# Mutational analysis of a minibinder against phosphosulfolactate synthase

The target was phosphosulfolactate synthase from *Coxiella burnetii*.

Target sequence: MEKPLAFDFISLPQRAPKPRQEGLTSVIDKGLSLQETEALLDRGGDFIDILKLGFGTSRIYSRKKLLQKLSLLKKAGIIVCPGGTFFEIAYFQNKIAEYFEACQQLGFNGIEISDGVDAIDIEMKVNFIKKNNWDLPFLLR

Starting binder sequence: SPADRKFIILSNIRVKDNDGNEQPATFWIYRDADGDVTVRAYDADNNRVDVSDFLDDDLLKLLREL

This is the structural model for those sequences.
């Protein structure tokens, strides 16, 4: 028998099931272990819509650990992407194609591109996505 | 399934609003189950807004070709 909730007298607004279109909750993950990630999901996973791997965090995981982490998060209905600043690092190193390929192969279900580089306008950002086969038909299967 | 969906997020992109002022906006782009590309726009406070508030027809067409 579960213990009574501490705030039984307060009703929360109804939240839409995932994926949501409004009221999105995003968190930044700065290197949680797999066990810490599991604990986060147990406490509040239903409230998290997007998890962004903070600056460079994707670079420090072993391939095996990152694959396990992505699988766990996707099963919880979470969009997982490297943060947009990591895309910007790949841009400055002339490794956009390798970046997109790695994201696809690792199973990221989101790509974030932010506006931190003045030389990349929105049309250029879209062209990077098109040229590098970040394939939206993957999203339908 | 939602677990297999891929999204493109263009976050905090400087775009002009209907008054001509640059504002940050975030765009989610994904292909739905019918094969149609959906573009959703969010303002600086993460409220959903009409994509036409920030994207002209040419840019919206470009996004739909993704």
């Amino acid at each position: 028998m579960e213990k009574p909730l501490a705030f039984d007298f307060i009703s929360l607004p109804q939240r839409a099931p995932k994926p949501r279109q409004e009221g999105l909750t995003s968190v930044i993950d700065k290197g949680l272990s797999l066990q810490e990630t599991e604990a986060l999901l147990d406490r509040g996973g239903d409230f998290i819509d997007i998890l962004k791997l903070g600056f460079g965090t994707s670079r420090i995981y072993s391939r095996k650990k990152l694959l396990q982490k992505l699988s766990l998060l996707k099963k919880a209905g979470i969009i997982v992407c490297p943060g947009g600043t990591f895309f910007e690092i790949a841009y400055f190193q002339n490794k956009i194609a390798e970046y997109f390929e790695a994201c696809q192969q690792l199973g990221f279900n989101g790509i974030e591109i932010s506006d931190g580089v003045d030389a990349i306008d929105i049309e250029m950002k879209v062209n990077f996505i098109k040229k590098n086969n970040w394939d939206l038909p993957f999203l339908l299967r | 399934s939602p677990a297999d969906r891929k999204f493109i997020i263009l976050s905090n992109i400087r775009v002009k609003d209907n008054d001509g002022n640059e504002q940050p906006a975030t765009f989610w782009i994904y292909r739905d189950a019918d094969g149609d590309v959906t573009v959703r726009a969010y303002d600086a406070d993460n409220n959903r807004v009409d994509v036409s508030d920030f994207l002209d027809d040419d840019l919206l067409k470009l996004l739909r070709e993704l």

All structures and effects reported here were predicted by computation, and none was measured.

## 1. F7W, F27A, E65R

In the starting binder, the initial reference, Phe7 packed against target Ile79 and formed backbone hydrogen bonds with Asn109 and Ile111. Binder Phe27 touched target Ile122, and Glu65 formed a salt bridge with target Lys130. The predicted verdict on this mutant was unfavorable. No reliable complex emerged, possibly because tryptophan crowded the paired strands, alanine removed packing or arginine repelled Lys130.

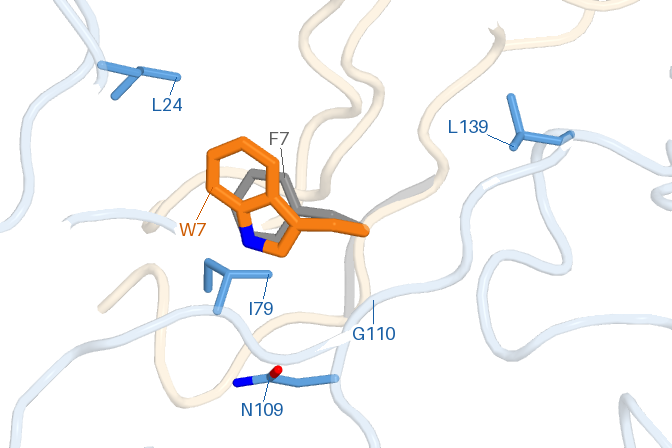
F7W near target Ile79 and Asn109, with the old side chain gray, the new one orange and target residues blue. Dashes in these pictures mark polar contacts in a single prediction; the text counts only contacts that most of the models share.

## 2. K6L, S11Y, L59M

Binder Lys6 lay against target Asn109, Trp134 and Leu139, Ser11 hydrogen-bonded to target Glu112 and Ile113, and Leu59 touched target Ile122. After these mutations, predicted affinity fell below that of the reference. The binding mode was uncertain, although tyrosine may have been too large for the polar site that serine occupied.

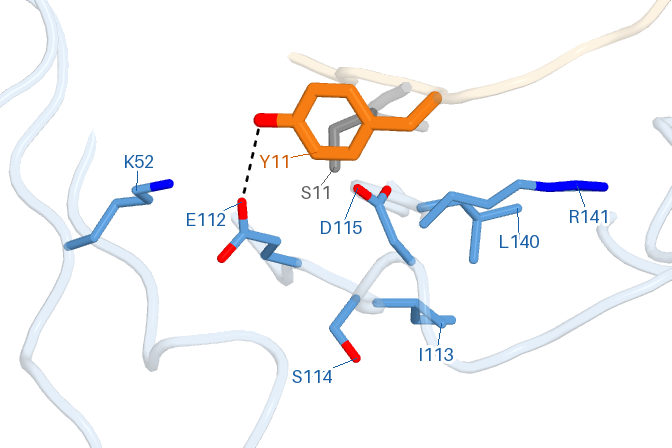
S11Y near target Glu112, Ile113 and Ser114.

## 3. R31K, V37I

Binder Arg31 packed against target Leu136 and Leu140, while Val37 had no stable contact. The mutant's modelled binding paralleled that of the reference. Lys31 retained Leu136 and Ile37 grazed it, suggesting that these conservative changes were tolerated.

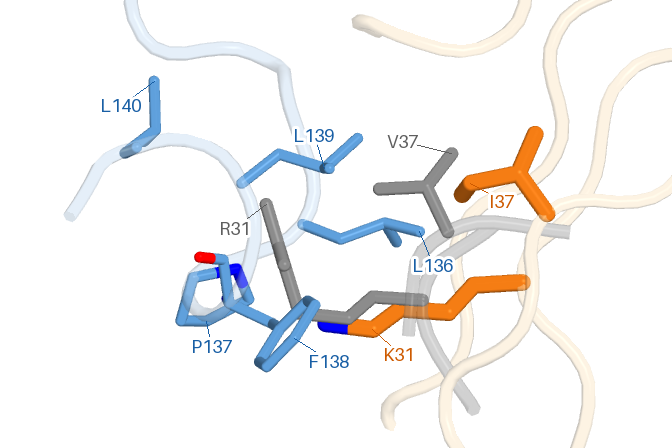
R31K and V37I near target Leu136 and Leu140.

## 4. I8H, Y42F

Binder Ile8 sat among target Ile129, Trp134 and Leu136, and Tyr42 touched target Leu24 and hydrogen-bonded to the Gln21 backbone. Given these mutations, the binder was expected to bind worse. It could not be placed confidently. Histidine probably suited the hydrophobic patch poorly, and phenylalanine lacked tyrosine's hydrogen-bonding hydroxyl.

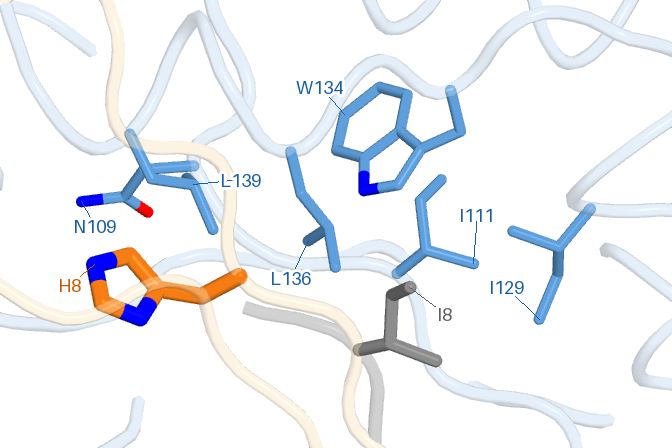
I8H, laid onto the reference pose, near target Ile129, Trp134 and Leu136.

## 5. A3L, L63V

Binder Ala3 grazed target Lys74 and Asn109, and Leu63 packed against target Val126. Computed binding showed parity with the reference. Leu3 rested on Lys74 while the shorter Val63 nearly lost Val126, so the changes may have offset each other.

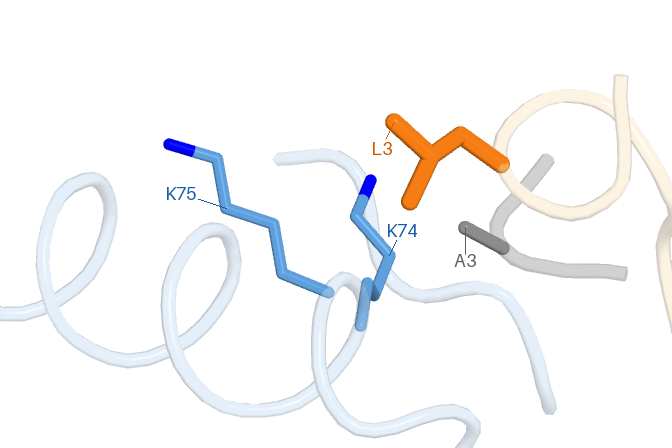
A3L near target Lys74 and Lys75.

## 6. R5Y, G35A, R40G

These binder positions made only light contacts: Arg5 with target Pro19, Asn109 and Leu139, Gly35 with Leu140, and Arg40 with Gln21. Carrying the mutations, the binder was predicted to bind much like the reference. Tyr5 packed against Pro19, the other two positions disengaged, and the pose shifted, apparently trading some contacts for others.

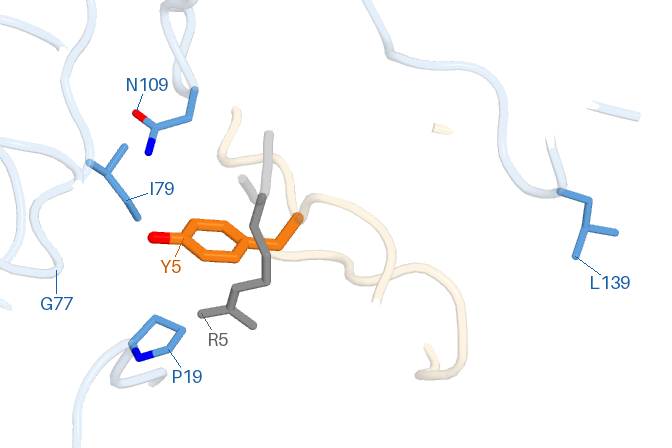
R5Y near target Pro19, Asn109 and Leu139.

## 7. R31E, R40A

Binder Arg31 rested on target Leu136 and Leu140, and Arg40 brushed target Gln21. The computed verdict was neutral. Neither replacement kept a stable contact, implying that these arginines contributed little at this stage.

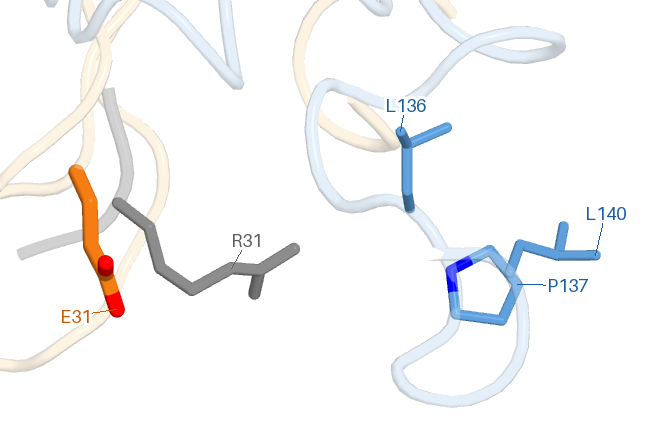
R31E near target Leu136 and Leu140.

## 8. K6R, F27P, Y42W

Binder Lys6 contacted target Asn109, Trp134 and Leu139, Phe27 contacted Ile122, and Tyr42 contacted Gln21 and Leu24. After these mutations, the binder showed a predicted loss in affinity. No dependable pose was obtained. Proline, which lacks a backbone amide hydrogen, may have disrupted the binder's second strand.

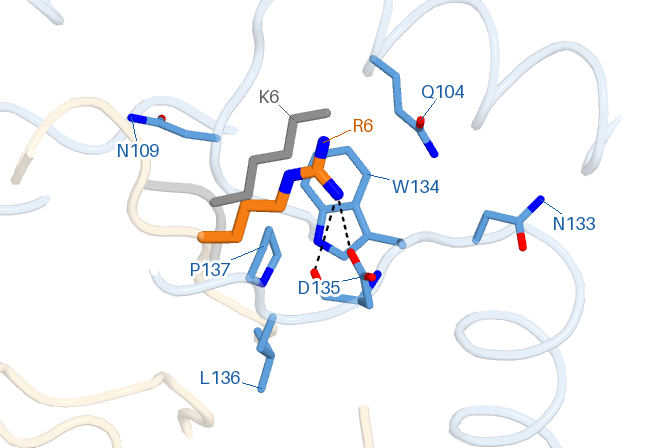
K6R near target Asn109 and Trp134.

## 9. R5K, F7H, D32E

Binder Phe7 paired with the target backbone and touched Ile79. Arg5 grazed target Pro19, Asn109 and Leu139, and Asp32 grazed Leu140. Predicted binding matched the reference. His7 preserved the pairing and packing, suggesting that a smaller, more polar ring was acceptable. Lys5 only brushed Asn109, and Glu32 had no lasting contact.

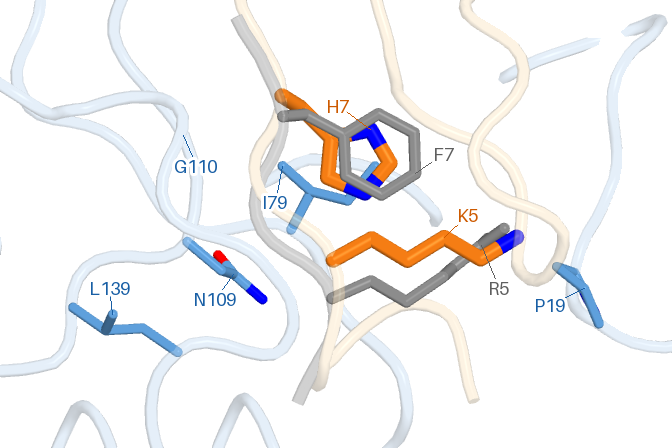
F7H and R5K near target Pro19, Ile79 and Asn109.

## 10. F7M, A33F

Binder Phe7 rested on target Ile79 within the strand pairing, while Ala33 barely reached target Leu140. With these mutations, the binder was expected to bind far better, and it became the reference. Met7 kept the pairing and added target Ile50, and Phe33 packed against target Pro19, Gln21, Leu139 and Arg141. Binder Ser1 also gained a backbone hydrogen bond to target Leu140. The ring probably covered previously unused surface, although the mutations were not tested separately.

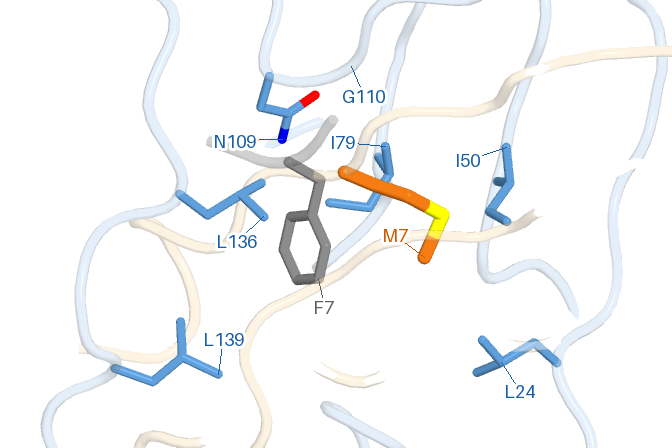
F7M near target Ile50, Ile79 and Asn109.

## 11. R5D, F33S

Binder Arg5 now hydrogen-bonded to the target Arg20 backbone and packed against Ile79 and Leu139, while Phe33 covered target Pro19, Gln21, Leu139 and Arg141. Computed binding showed a loss relative to the reference. Both replacements made only glancing contacts, and the bond from binder Ser1 disappeared. These short polar side chains probably could not replace the lost packing.

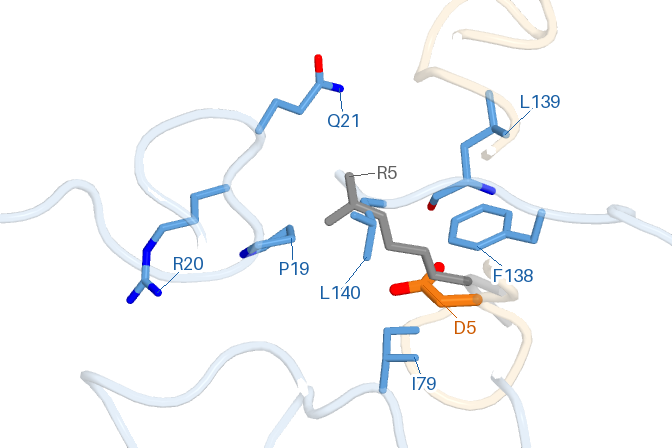
R5D near target Arg20, Ile79 and Leu139.

## 12. I9L, Y30L, F33Q

Binder Ile9 paired with target Ile111 and Ile113 and touched Ile50 and Glu112. Tyr30 hydrogen-bonded to the target Gln21 backbone, and Phe33 lay between target Pro19 and Arg141. Carrying these mutations, the binder was predicted to be far weaker. Leu9 kept the pairing but lost Ile50, Leu30 lost the hydrogen bond, and Gln33 made no stable contact. This again suggested a role for the ring at position 33, without isolating it.

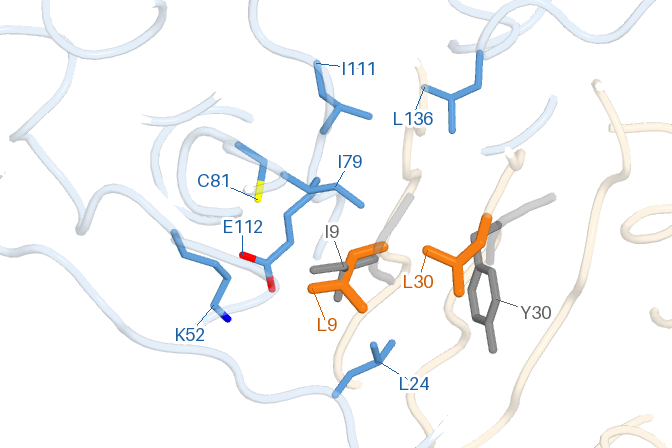
I9L and Y30L near target Leu24, Ile111 and Glu112.

## 13. W28V, R40N, E65T

Binder Trp28 packed against target Leu24 and Ile50, Arg40 formed a salt bridge with target Glu22, and Glu65 now only grazed target Lys130. The predicted verdict was favorable, and this mutant became the reference. Val28 lost its contacts and Asn40 merely brushed target Gln21, but Thr65 hydrogen-bonded to Lys130. Binder Tyr30 and Tyr42 also gained hydrogen bonds to Gln21, so removing bulky side chains may have let the sheet settle against that loop.

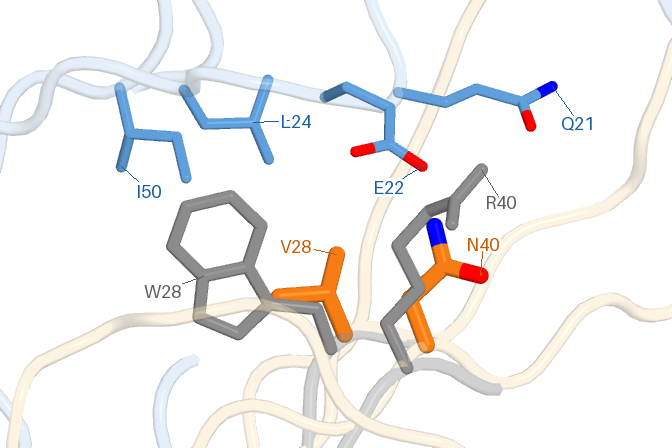
R40N and W28V near target Gln21, Glu22, Leu24 and Ile50.

## 14. R48N, T65Y, L66R

Binder Arg48 formed a salt bridge with target Glu22, Thr65 bonded to Lys130, and Leu66 packed against target Val126, Ile129 and Lys130. After these mutations, predicted affinity dropped sharply. The pose shifted and all these contacts were lost, leaving Tyr65 and Arg66 grazing the target's C-terminal residues. A charged arginine probably could not replace leucine on the hydrophobic face of the target helix.

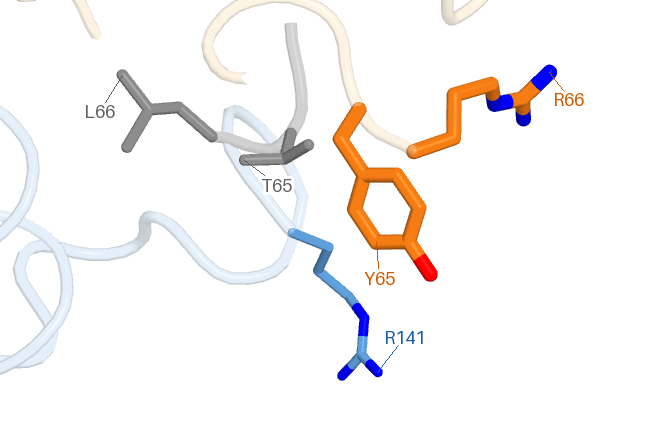
L66R and T65Y near target Arg141, with the old binder laid onto the new pose.

## 15. M7L, R31K, Y42H

Binder Met7 held the strand pairing and touched target Ile79. Arg31 bonded to the target Leu136 backbone and packed against Leu136 and Phe138, and Tyr42 bonded to the target Gln21 backbone. The mutant's modelled binding fell far short of the reference. Leu7 and Lys31 kept their contacts, but His42 disengaged, and binder Asp34 lost a salt bridge with target Arg141. Histidine may have been too short to reach Gln21, though the contacts did not fully explain so large a loss.

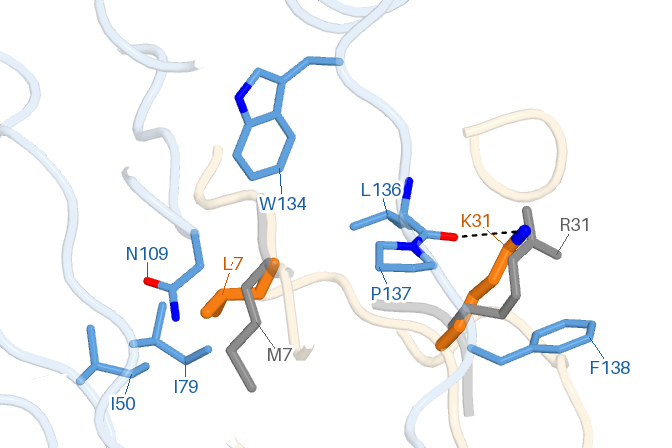
M7L and R31K near target Ile50, Ile79, Leu136 and Phe138.

## 16. R5K, Y30N

Binder Arg5 packed against target Pro19 and Leu139, and Tyr30 both touched and hydrogen-bonded to target Gln21. Given these mutations, the binder was expected to bind worse. Lys5 made only light contacts, and Asn30 left Gln21 and grazed target Leu136. Because R5K had been tolerated in mutant 9, tyrosine's removal seemed the likelier cause, although the reference had since changed.

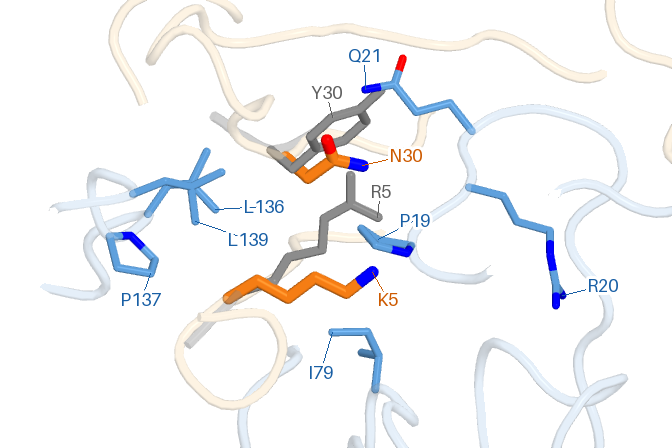
R5K and Y30N near target Pro19, Gln21 and Leu139.

## 17. N12G, R48Q, D57P

Binder Asn12 grazed target Asp115, Arg48 formed a salt bridge with target Glu22, and Asp57 had no stable contact. Computed binding was on a par with the reference, which was retained. Gly12 and Pro57 remained peripheral, while Gln48 hydrogen-bonded to the target Gly23 backbone, perhaps compensating for the salt bridge.

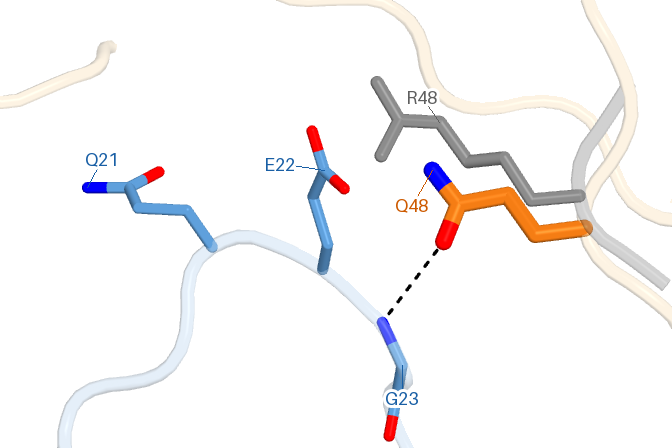
R48Q near target Glu22 and Gly23.

## Final design and features favored by the target

The best design was mutant 13, carrying F7M, W28V, A33F, R40N and E65T. It had a confidently modelled interface and was predicted to bind far better than the starting binder.

Final binder sequence: SPADRKMIILSNIRVKDNDGNEQPATFVIYRDFDGDVTVNAYDADNNRVDVSDFLDDDLLKLLRTL

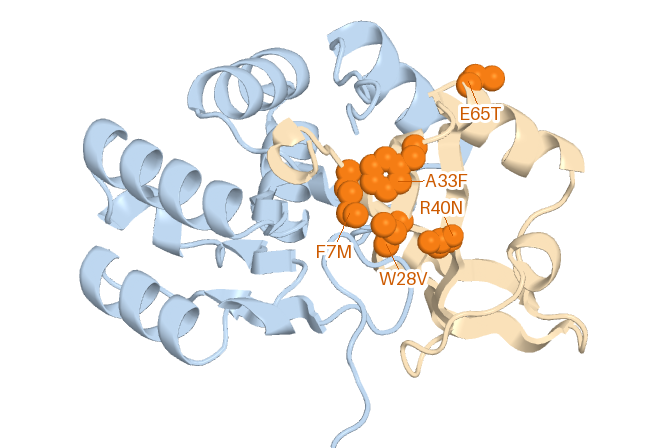
The final complex, with the target pale blue, the binder pale orange and side chains that differ from the start as orange spheres.

The predictions favored a binder strand whose residues 7, 9 and 11 paired with the backbone of target Asn109, Ile111 and Ile113. This strand presented methionine at 7 to target Ile79, hydrophobic Ile8 to the patch around Trp134, Ile9 to Ile50, and a small hydroxyl side chain at 11 to Glu112. Binder leucines 59, 62, 63 and 66 covered the target helix bearing Ile122, Val126 and Ile129, while Thr65 bonded to Lys130.

Beyond this core, the predictions favored an aromatic ring at binder position 33 against target Leu139 and Arg141, and tyrosines at 30 and 42 to reach target Gln21. Binder Trp28 was dispensable, and positions 3, 12, 40 and 57 tolerated change. Disfavored mutants placed polar or charged residues at 8, 33 or 66, bulky rings at 7 or 11, or proline at 27, or they replaced either tyrosine. Because mutations were always combined, each of these preferences remained an inference.